Q: The target is molybdopterin synthase catalytic subunit 2 from Mycobacterium tuberculosis, and the binder is a nanobody, numbered sequentially rather than by an antibody scheme.

Target: MTQVLRAALTDQPIFLAEHEELVSHRSAGAIVGFVGMIRDRDGGRGVLRLEYSAHPSAAQVLADLVAEVAEESSGVRAVAASHRIGVLQVGEAALVAAVAADHRRAAFGTCAHLVETIKARLPVWKHQFFEDGTDEWVGSV

Starting nanobody: QLQLVESGGGLVQAGGSLRLSCTASGFPTRMGWFRQGPGKEREFVASIFWPDGSTNYADSVKGRFTISRDNAKNTLYLQMNSLKSEDTAVYYCAAVLRYPGPNPDLPSRYKYWGKGTRVTVSS

The two are predicted to dock like this:
């Protein structure tokens, strides 16, 4: 049975190394991690910072999505994920996920599925602020 | 891609009510309802800005139509009351993924569209 060791929506900095350590297990032959970083460019415009807003249900939705992926998984021992909210600077992590599995194929496959599921279904919105003084709201698909 | 699926259209007598639904496959920043009557251009009906829930209505529907959302089901609703024959149209759900600040609810601002659901108001 795949353990969910973290599914957190937080306004505090999030780190891949912490999530990798959390899912580590001496029976797991593979750990795969993902970091979604804030880039300094979007659509050719320089990005100064961004803010993530979340629907009040987002923490529960994140917990449910991670549990769903864990329940569907095979050969996976543990998963952990966190999504940042609030103000982020360029270079900070917006999303972190880690998956520990018996073998690498399951680890890669589950980590990819976990990340794509969160990106598609988590009710968060990004408000970007650009170097030229403009701003833009971005939803998710 | 962002997918939009409308439902709830049909035939209704003048003075009646109907509720349209639109499910989305993602989380747009703004969603709206537009309609196109026989021989007319597509026109704005109502919109909602998803992050804060603020709404906007065409003057012709204020007080009769209510736009709302259910975030748990990722669904947009249009409650249409006191229907008139001039409300007869194909109703389209539309969405904006990137919203660069204040702008009117022009059809050209909306990048994603449903296939439409027909509403016919009989006298």
């Amino acid at each position: 049975m795949t353990q969910v060791l973290r599914a957190a929506l937080t306004d505090q900095p999030i780190f891949l190394a912490e999530h990798e350590e959390l899912v580590s297990h001496r029976s797991a032959g593979a750990i795969v991690g993902f970091v979604g970083m804030i880039r300094d460019r979007d659509g050719g415009r320089g990005v100064l910072r961004l803010e993530y807003s979340a629907h009040p249900s987002a923490a529960q939705v994140l917990a449910d999505l991670v549990a769903e992926v864990a329940e569907e998984s095979s050969g996976v021992r543990a998963v952990a994920a966190s999504h940042r909210i609030g103000v982020l600077q360029v270079g900070e992590a917006a999303l972190v996920a880690a998956v520990a599995a018996d073998h690498r194929r399951a680890a890669f496959g589950t980590c990819a599925h976990l990340v794509e599921t969160i990106k598609a279904r988590l009710p968060v919105w990004k408000h970007q602020f650009f170097e030229d003084g403009t701003d833009e709201w971005v939803g998710s698909v | 891609q962002l997918q939009l699926v409308e439902s709830g259209g049909g035939l209704v007598q003048a003075g009646g009510s109907l509720r349209l639904s639109c499910t989305a496959s993602g989380f747009p920043t703004r969603m709206g309802w537009f309609r196109q009557g026989p021989g007319k251009e597509r026109e704005f009906v109502a919109s909602i800005f998803w992050p804060d829930g603020s709404t906007n209505y065409a003057d012709s529907v204020k007080g009769r139509f209510t736009i709302s959302r259910d975030n748990a089901k990722n669904t947009l609703y249009l409650q249409m009351n006191s229907l008139k024959s001039e409300d007869t149209a194909v109703y389209y759900c539309a969405a904006v993924l990137r919203y660069p600040g204040p702008n009117p609810d022009l059809p050209s601002r909306y990048k994603y569209w449903g296939k439409g659901t027909r509403v016919t108001v009989s006298s």

Where is the site?

A: It centres on the target's strand residues Trp125 and Asp135 through Val138, with loop residues His55, Pro56, Pro123 and Gly139 through Val141. The structures and every effect on binding are computed, from a prediction model's assessment of the interface, rather than measured.

Q: The first round changes the nanobody's Tyr99, whose backbone hydrogen-bonds to that of target Trp137. Does Tyr99Phe strengthen or weaken the complex?

A: Neither, by prediction, so the start remains the working design. Phe99 keeps the backbone bond and rests against Trp137, suggesting that the hydroxyl is dispensable.

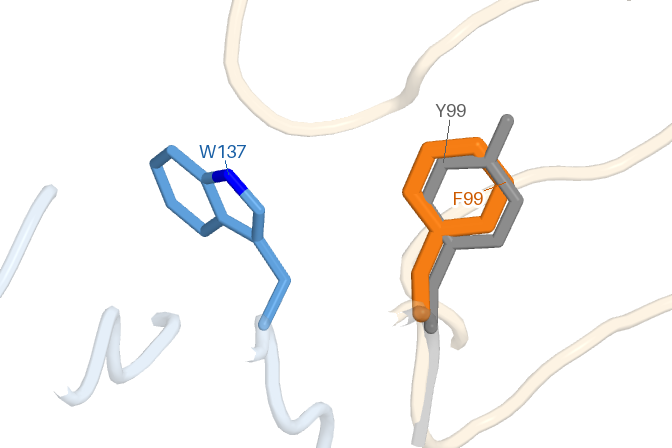
Tyr99Phe beside target Trp137, with the old side chain gray, the new one orange and target residues blue. Dashes in these pictures mark polar contacts in a single prediction; a bond that most other predictions lack is treated as absent in the text.

Q: Binder Arg98 forms salt bridges with target Asp42 and Glu136, touches Val138 and lies near the like-charged Arg45. Tell me if Arg98Phe compromises binding.

A: Yes, predicted binding is compromised. The model cannot place this variant reliably, but losing a positive charge beside acidic residues is a plausible cause.

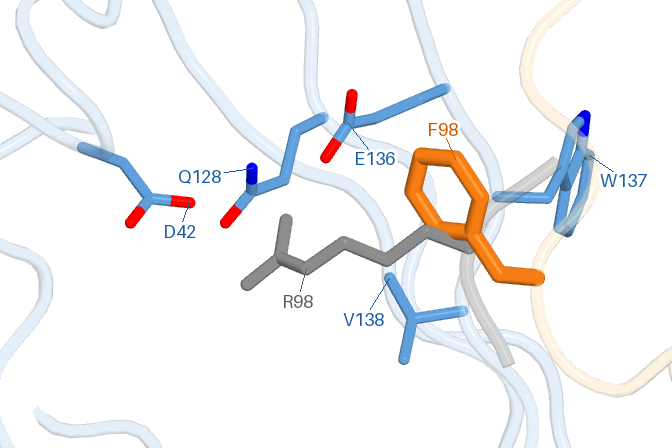
Arg98Phe with target Asp42, Glu136 and Val138.

Q: Binder Thr29 sits against target Trp137 and Val138. Does Thr29Trp leave binding unchanged?

A: No, predicted binding drops sharply. No trustworthy arrangement emerges, though a bulky indole may simply not fit where threonine does.

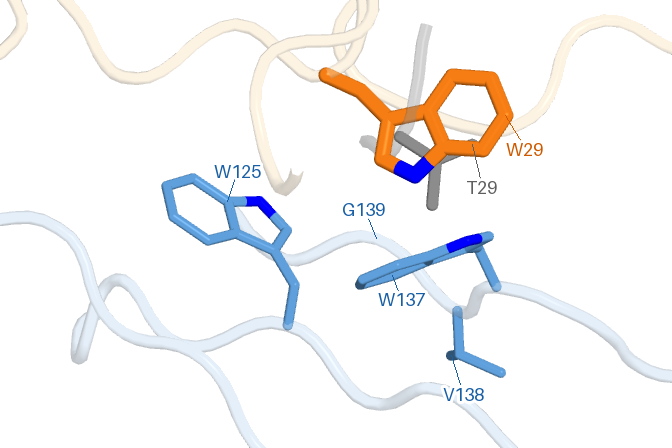
Thr29Trp with target Trp125, Trp137 and Val138.

Q: Next, Thr29 changes along with binder Pro100, which grazes target Asp135 and Glu136, and Asn103, which has no consistent contact. Do Thr29Val, Pro100Ser and Asn103Asp together strengthen or weaken the complex?

A: They strengthen it in the prediction, and this becomes the working design. Val29 keeps threonine's partners, Ser100 lies against Glu136, and Asp103 makes no lasting contact. Valine may suit its nonpolar neighbours better, but this round cannot apportion the credit.

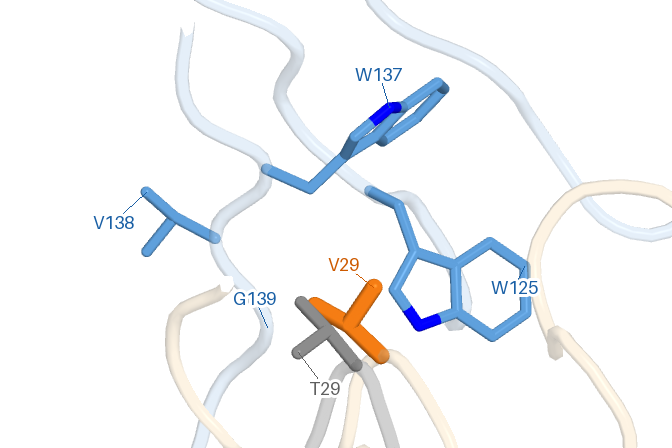
Thr29Val with target Trp125, Trp137 and Val138.

Q: Binder Leu97 lies along the target's tail, bonded backbone to backbone with Gly139. Tell me if Leu97Glu compromises binding.

A: No, modelled binding is intact, though no better, so leucine stays. Glu97 keeps the bond and touches target Val141. The backbone probably matters more here than the side chain.

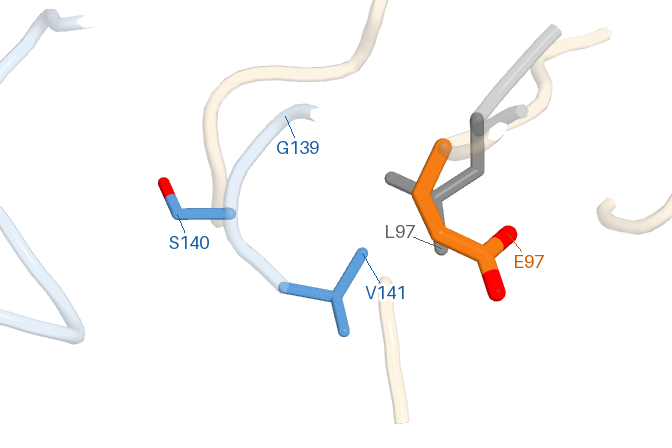
Leu97Glu with target Gly139, Ser140 and Val141.

Q: Back at binder Tyr99, paired with the backbone of target Trp137, does Tyr99Asn leave binding unchanged?

A: Yes, essentially unchanged by prediction, and tyrosine stays. Asn99 preserves the pairing, while binder Ser100 and Gly101 gain hydrogen bonds to target Glu136 and Asp135, respectively. A ring seems optional here.

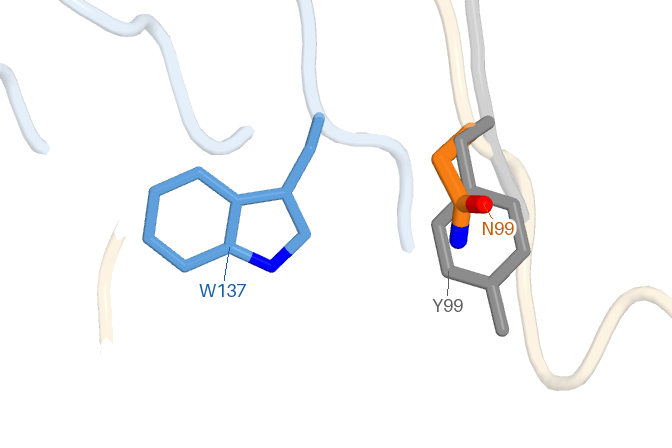
Tyr99Asn beside target Trp137.

Q: Binder Phe49 also touches target Trp137. Does Phe49Leu strengthen or weaken the complex?

A: It is predicted to strengthen it slightly, and it joins the working design. Leu49 still meets Trp137. A smaller hydrophobic group may fit more comfortably, but the contacts show no clear cause.

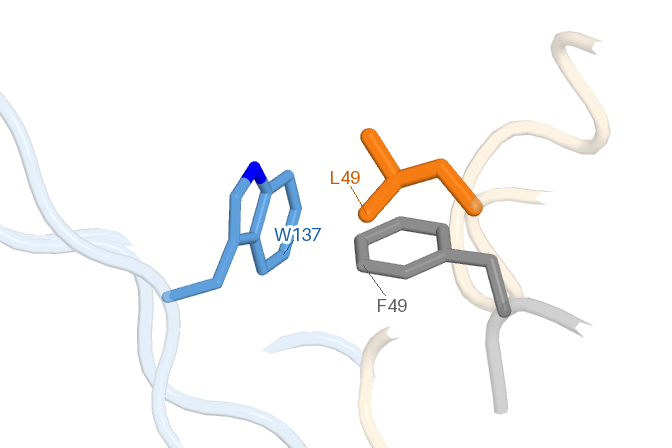
Phe49Leu beside target Trp137.

Q: In this design, binder Tyr99 leans on target Trp137 as well as bonding to its backbone. Tell me if Tyr99Phe compromises binding now.

A: No, computed binding is again about level, and the change is not kept. Phe99 holds the backbone bond without the packing, which apparently matters little.

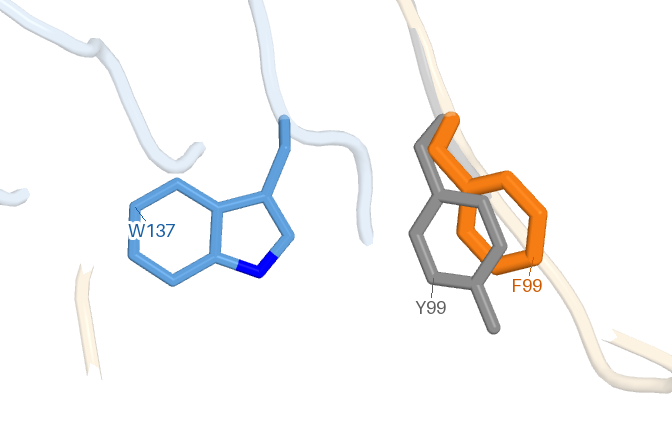
Tyr99Phe beside target Trp137.

Q: Binder Phe27 nestles against target His55, Pro123 and Trp125, with backbone hydrogen bonds to Trp125 and Ser140. Does Phe27Ser leave binding unchanged?

A: No, predicted binding goes down. Ser27 keeps both bonds and still touches Trp125, but loses His55 and Pro123. It is probably too short to cover this patch.

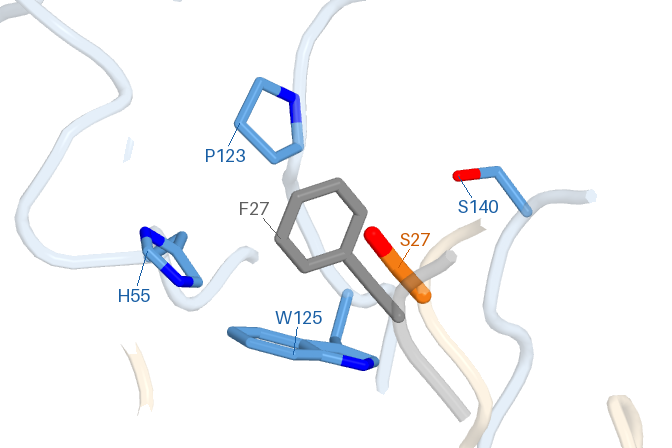
Phe27Ser with target His55, Pro123, Trp125 and Ser140.

Q: Binder Ser100 now hydrogen-bonds to the backbone of target Asp135. Does Ser100Pro strengthen or weaken the complex?

A: It weakens it in the model, suggesting that serine contributes to the earlier triple change's gain. Pro100 loses that bond and only brushes Asp135 and Glu136. Since the latest Tyr99Phe variant loses the bond harmlessly, proline's rigidity or looser contact may be the better explanation.

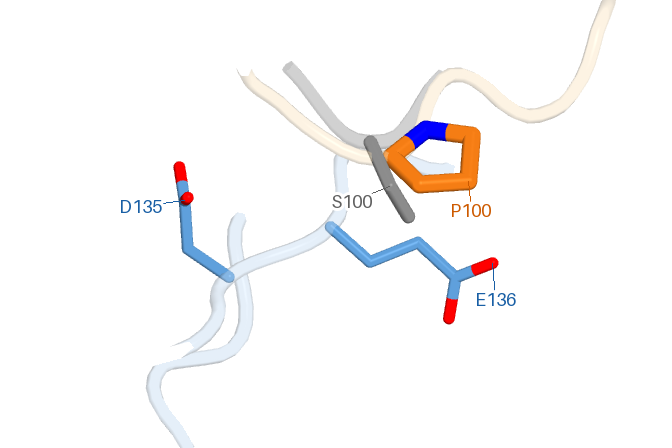
Ser100Pro with target Asp135 and Glu136.

Q: Now Ser100 changes alongside binder Val29, which rests on target Trp137 and Val138, and Lys111, which lacks a stable contact. Do Val29Thr, Ser100Phe and Lys111Arg leave binding unchanged?

A: No, predicted binding falls steeply. Thr29 keeps the same neighbours, Phe100 trades the Asp135 bond for contact with Glu136, and Arg111 finds no steady partner. Binder Arg98 also slips off Val138. Polarity at 29 or bulk at 100 could be responsible, but the effects cannot be separated.

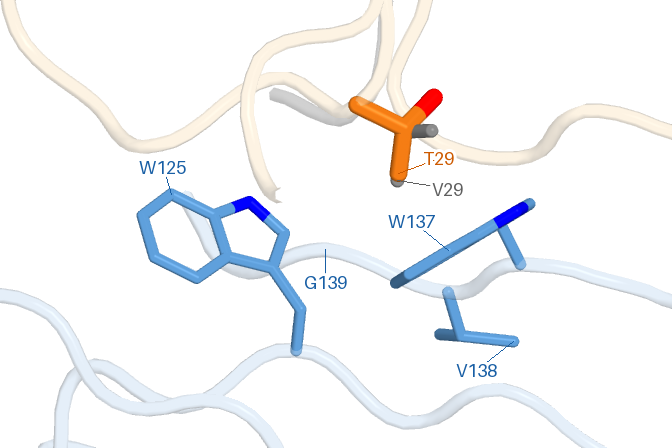
Val29Thr with target Trp125, Trp137 and Val138.

Q: In the working design, Arg98 forms a salt bridge with target Glu136 and touches Val138. Tell me if Arg98His compromises binding.

A: Yes, binding is expected to suffer. His98 retains Val138 but loses the salt bridge. Histidine is shorter and mostly neutral, so this result, like Arg98Phe, points to a need for charge and reach.

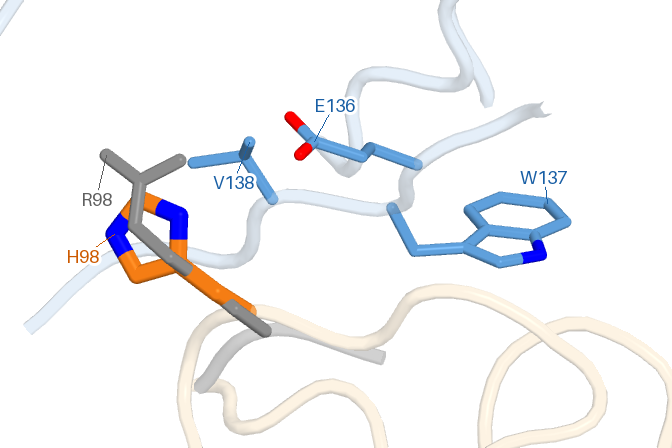
Arg98His with target Glu136, Trp137 and Val138.

Q: Binder Trp50 lies against target Trp125. Does Trp50Val leave binding unchanged?

A: Yes, about the same by prediction, so tryptophan stays. Val50 still reaches Trp125, suggesting that a modest hydrophobic side chain is enough.

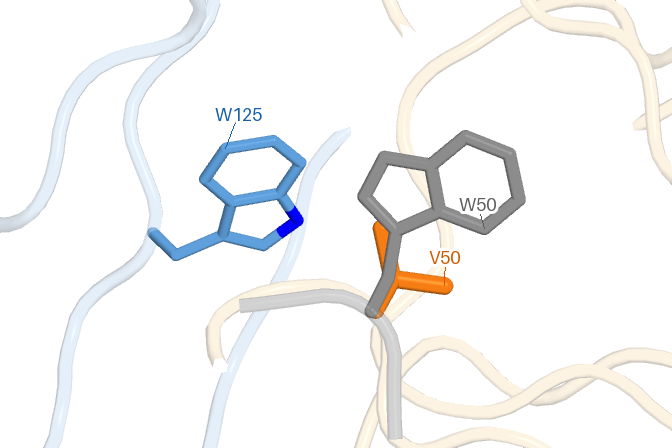
Trp50Val beside target Trp125.

Q: Returning to binder Phe27, on target His55, Pro123 and Trp125, does Phe27Gln strengthen or weaken the complex?

A: Neither, as modelled, and phenylalanine stays. Gln27 loses His55 and the Trp125 hydrogen bond, but lies against Pro123, Trp125 and Ser140 and keeps the Ser140 bond. Set beside serine, it suggests that reaching Pro123 matters more than being aromatic.

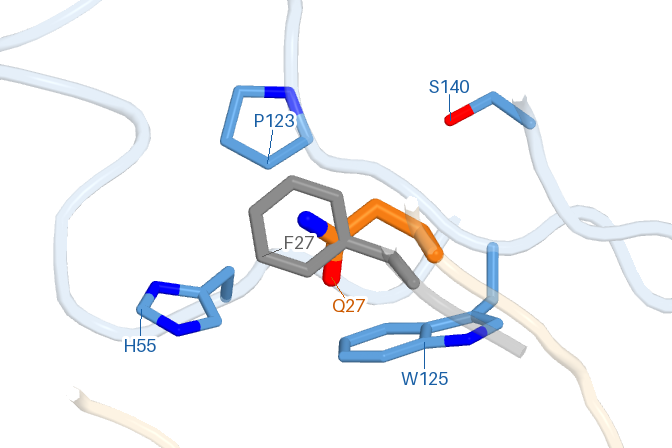
Phe27Gln with target His55, Pro123, Trp125 and Ser140.

Q: Binder Tyr99 still has its packing and backbone bond with target Trp137. Tell me if Tyr99Trp compromises binding.

A: It doesn't; it slightly strengthens predicted binding and enters the working design. Trp99 keeps only the backbone bond, while binder Ser100 exchanges its Asp135 bond for contact with Glu136. Tyr99Phe shows similar shifts without a gain, so the contacts don't explain this one.

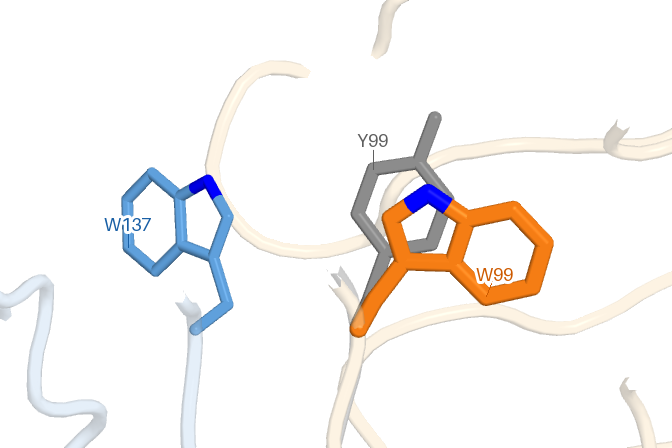
Tyr99Trp beside target Trp137.

Q: Binder Gly26 skims target Ser140 and Val141, Leu97 bonds to Gly139 and touches Ser140, and Trp99 bonds to Trp137. Do Gly26Leu, Leu97Tyr and Trp99His leave binding unchanged?

A: Probably not; predicted binding appears to go down, and none is kept. Leu26 has no stable contact, Tyr97 covers Gly139 through Val141, and both Tyr97 and His99 keep their backbone bonds. Binder Phe27 loses its Trp125 packing and Ser140 bond. Replacing the flexible glycine next door might cause that, but no change is isolated.

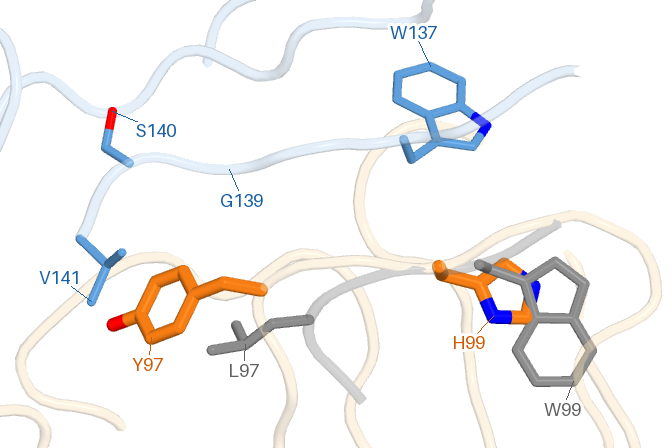
Leu97Tyr and Trp99His with target Trp137, Gly139, Ser140 and Val141.

Q: Which design comes out best overall?

A: The one carrying Thr29Val, Phe49Leu, Tyr99Trp, Pro100Ser and Asn103Asp. Its predicted binding ranks far above the start's, with moderate confidence in the modelled interface.

Final nanobody: QLQLVESGGGLVQAGGSLRLSCTASGFPVRMGWFRQGPGKEREFVASILWPDGSTNYADSVKGRFTISRDNAKNTLYLQMNSLKSEDTAVYYCAAVLRWSGPDPDLPSRYKYWGKGTRVTVSS

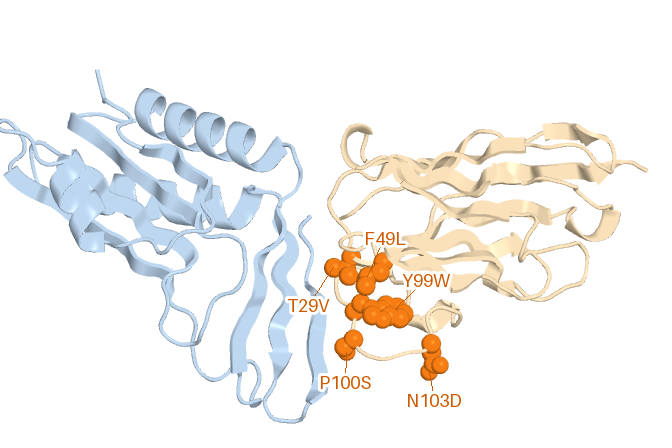
The whole final complex, with the target pale blue, the binder pale orange and side chains that differ from the start as orange spheres.

Q: So what does this target want from a binder?

A: The predictions favor backbone pairing supported by nonpolar contact. Binder positions 99, 97 and 27 bond to the backbones of target Trp137, Gly139 and Ser140, respectively. Position 97 accepts leucine or glutamate, and 99 tolerates varied side chains, with tryptophan slightly ahead.

Around target Trp125 and Trp137, they favor a side chain at binder 27 long enough to reach Pro123, a compact one at 29, probably valine, and hydrophobic ones at 49 and 50 beside Pro51, with leucine slightly preferred at 49. Near target Asp135 and Glu136, they favor arginine at 98 and serine at 100.

They argue against great bulk at 29, a very short side chain at 27, losing the charge at 98 and proline at 100. Phenylalanine at 100 and leucine at 26 are suspect too, though each appears only in combination with other changes.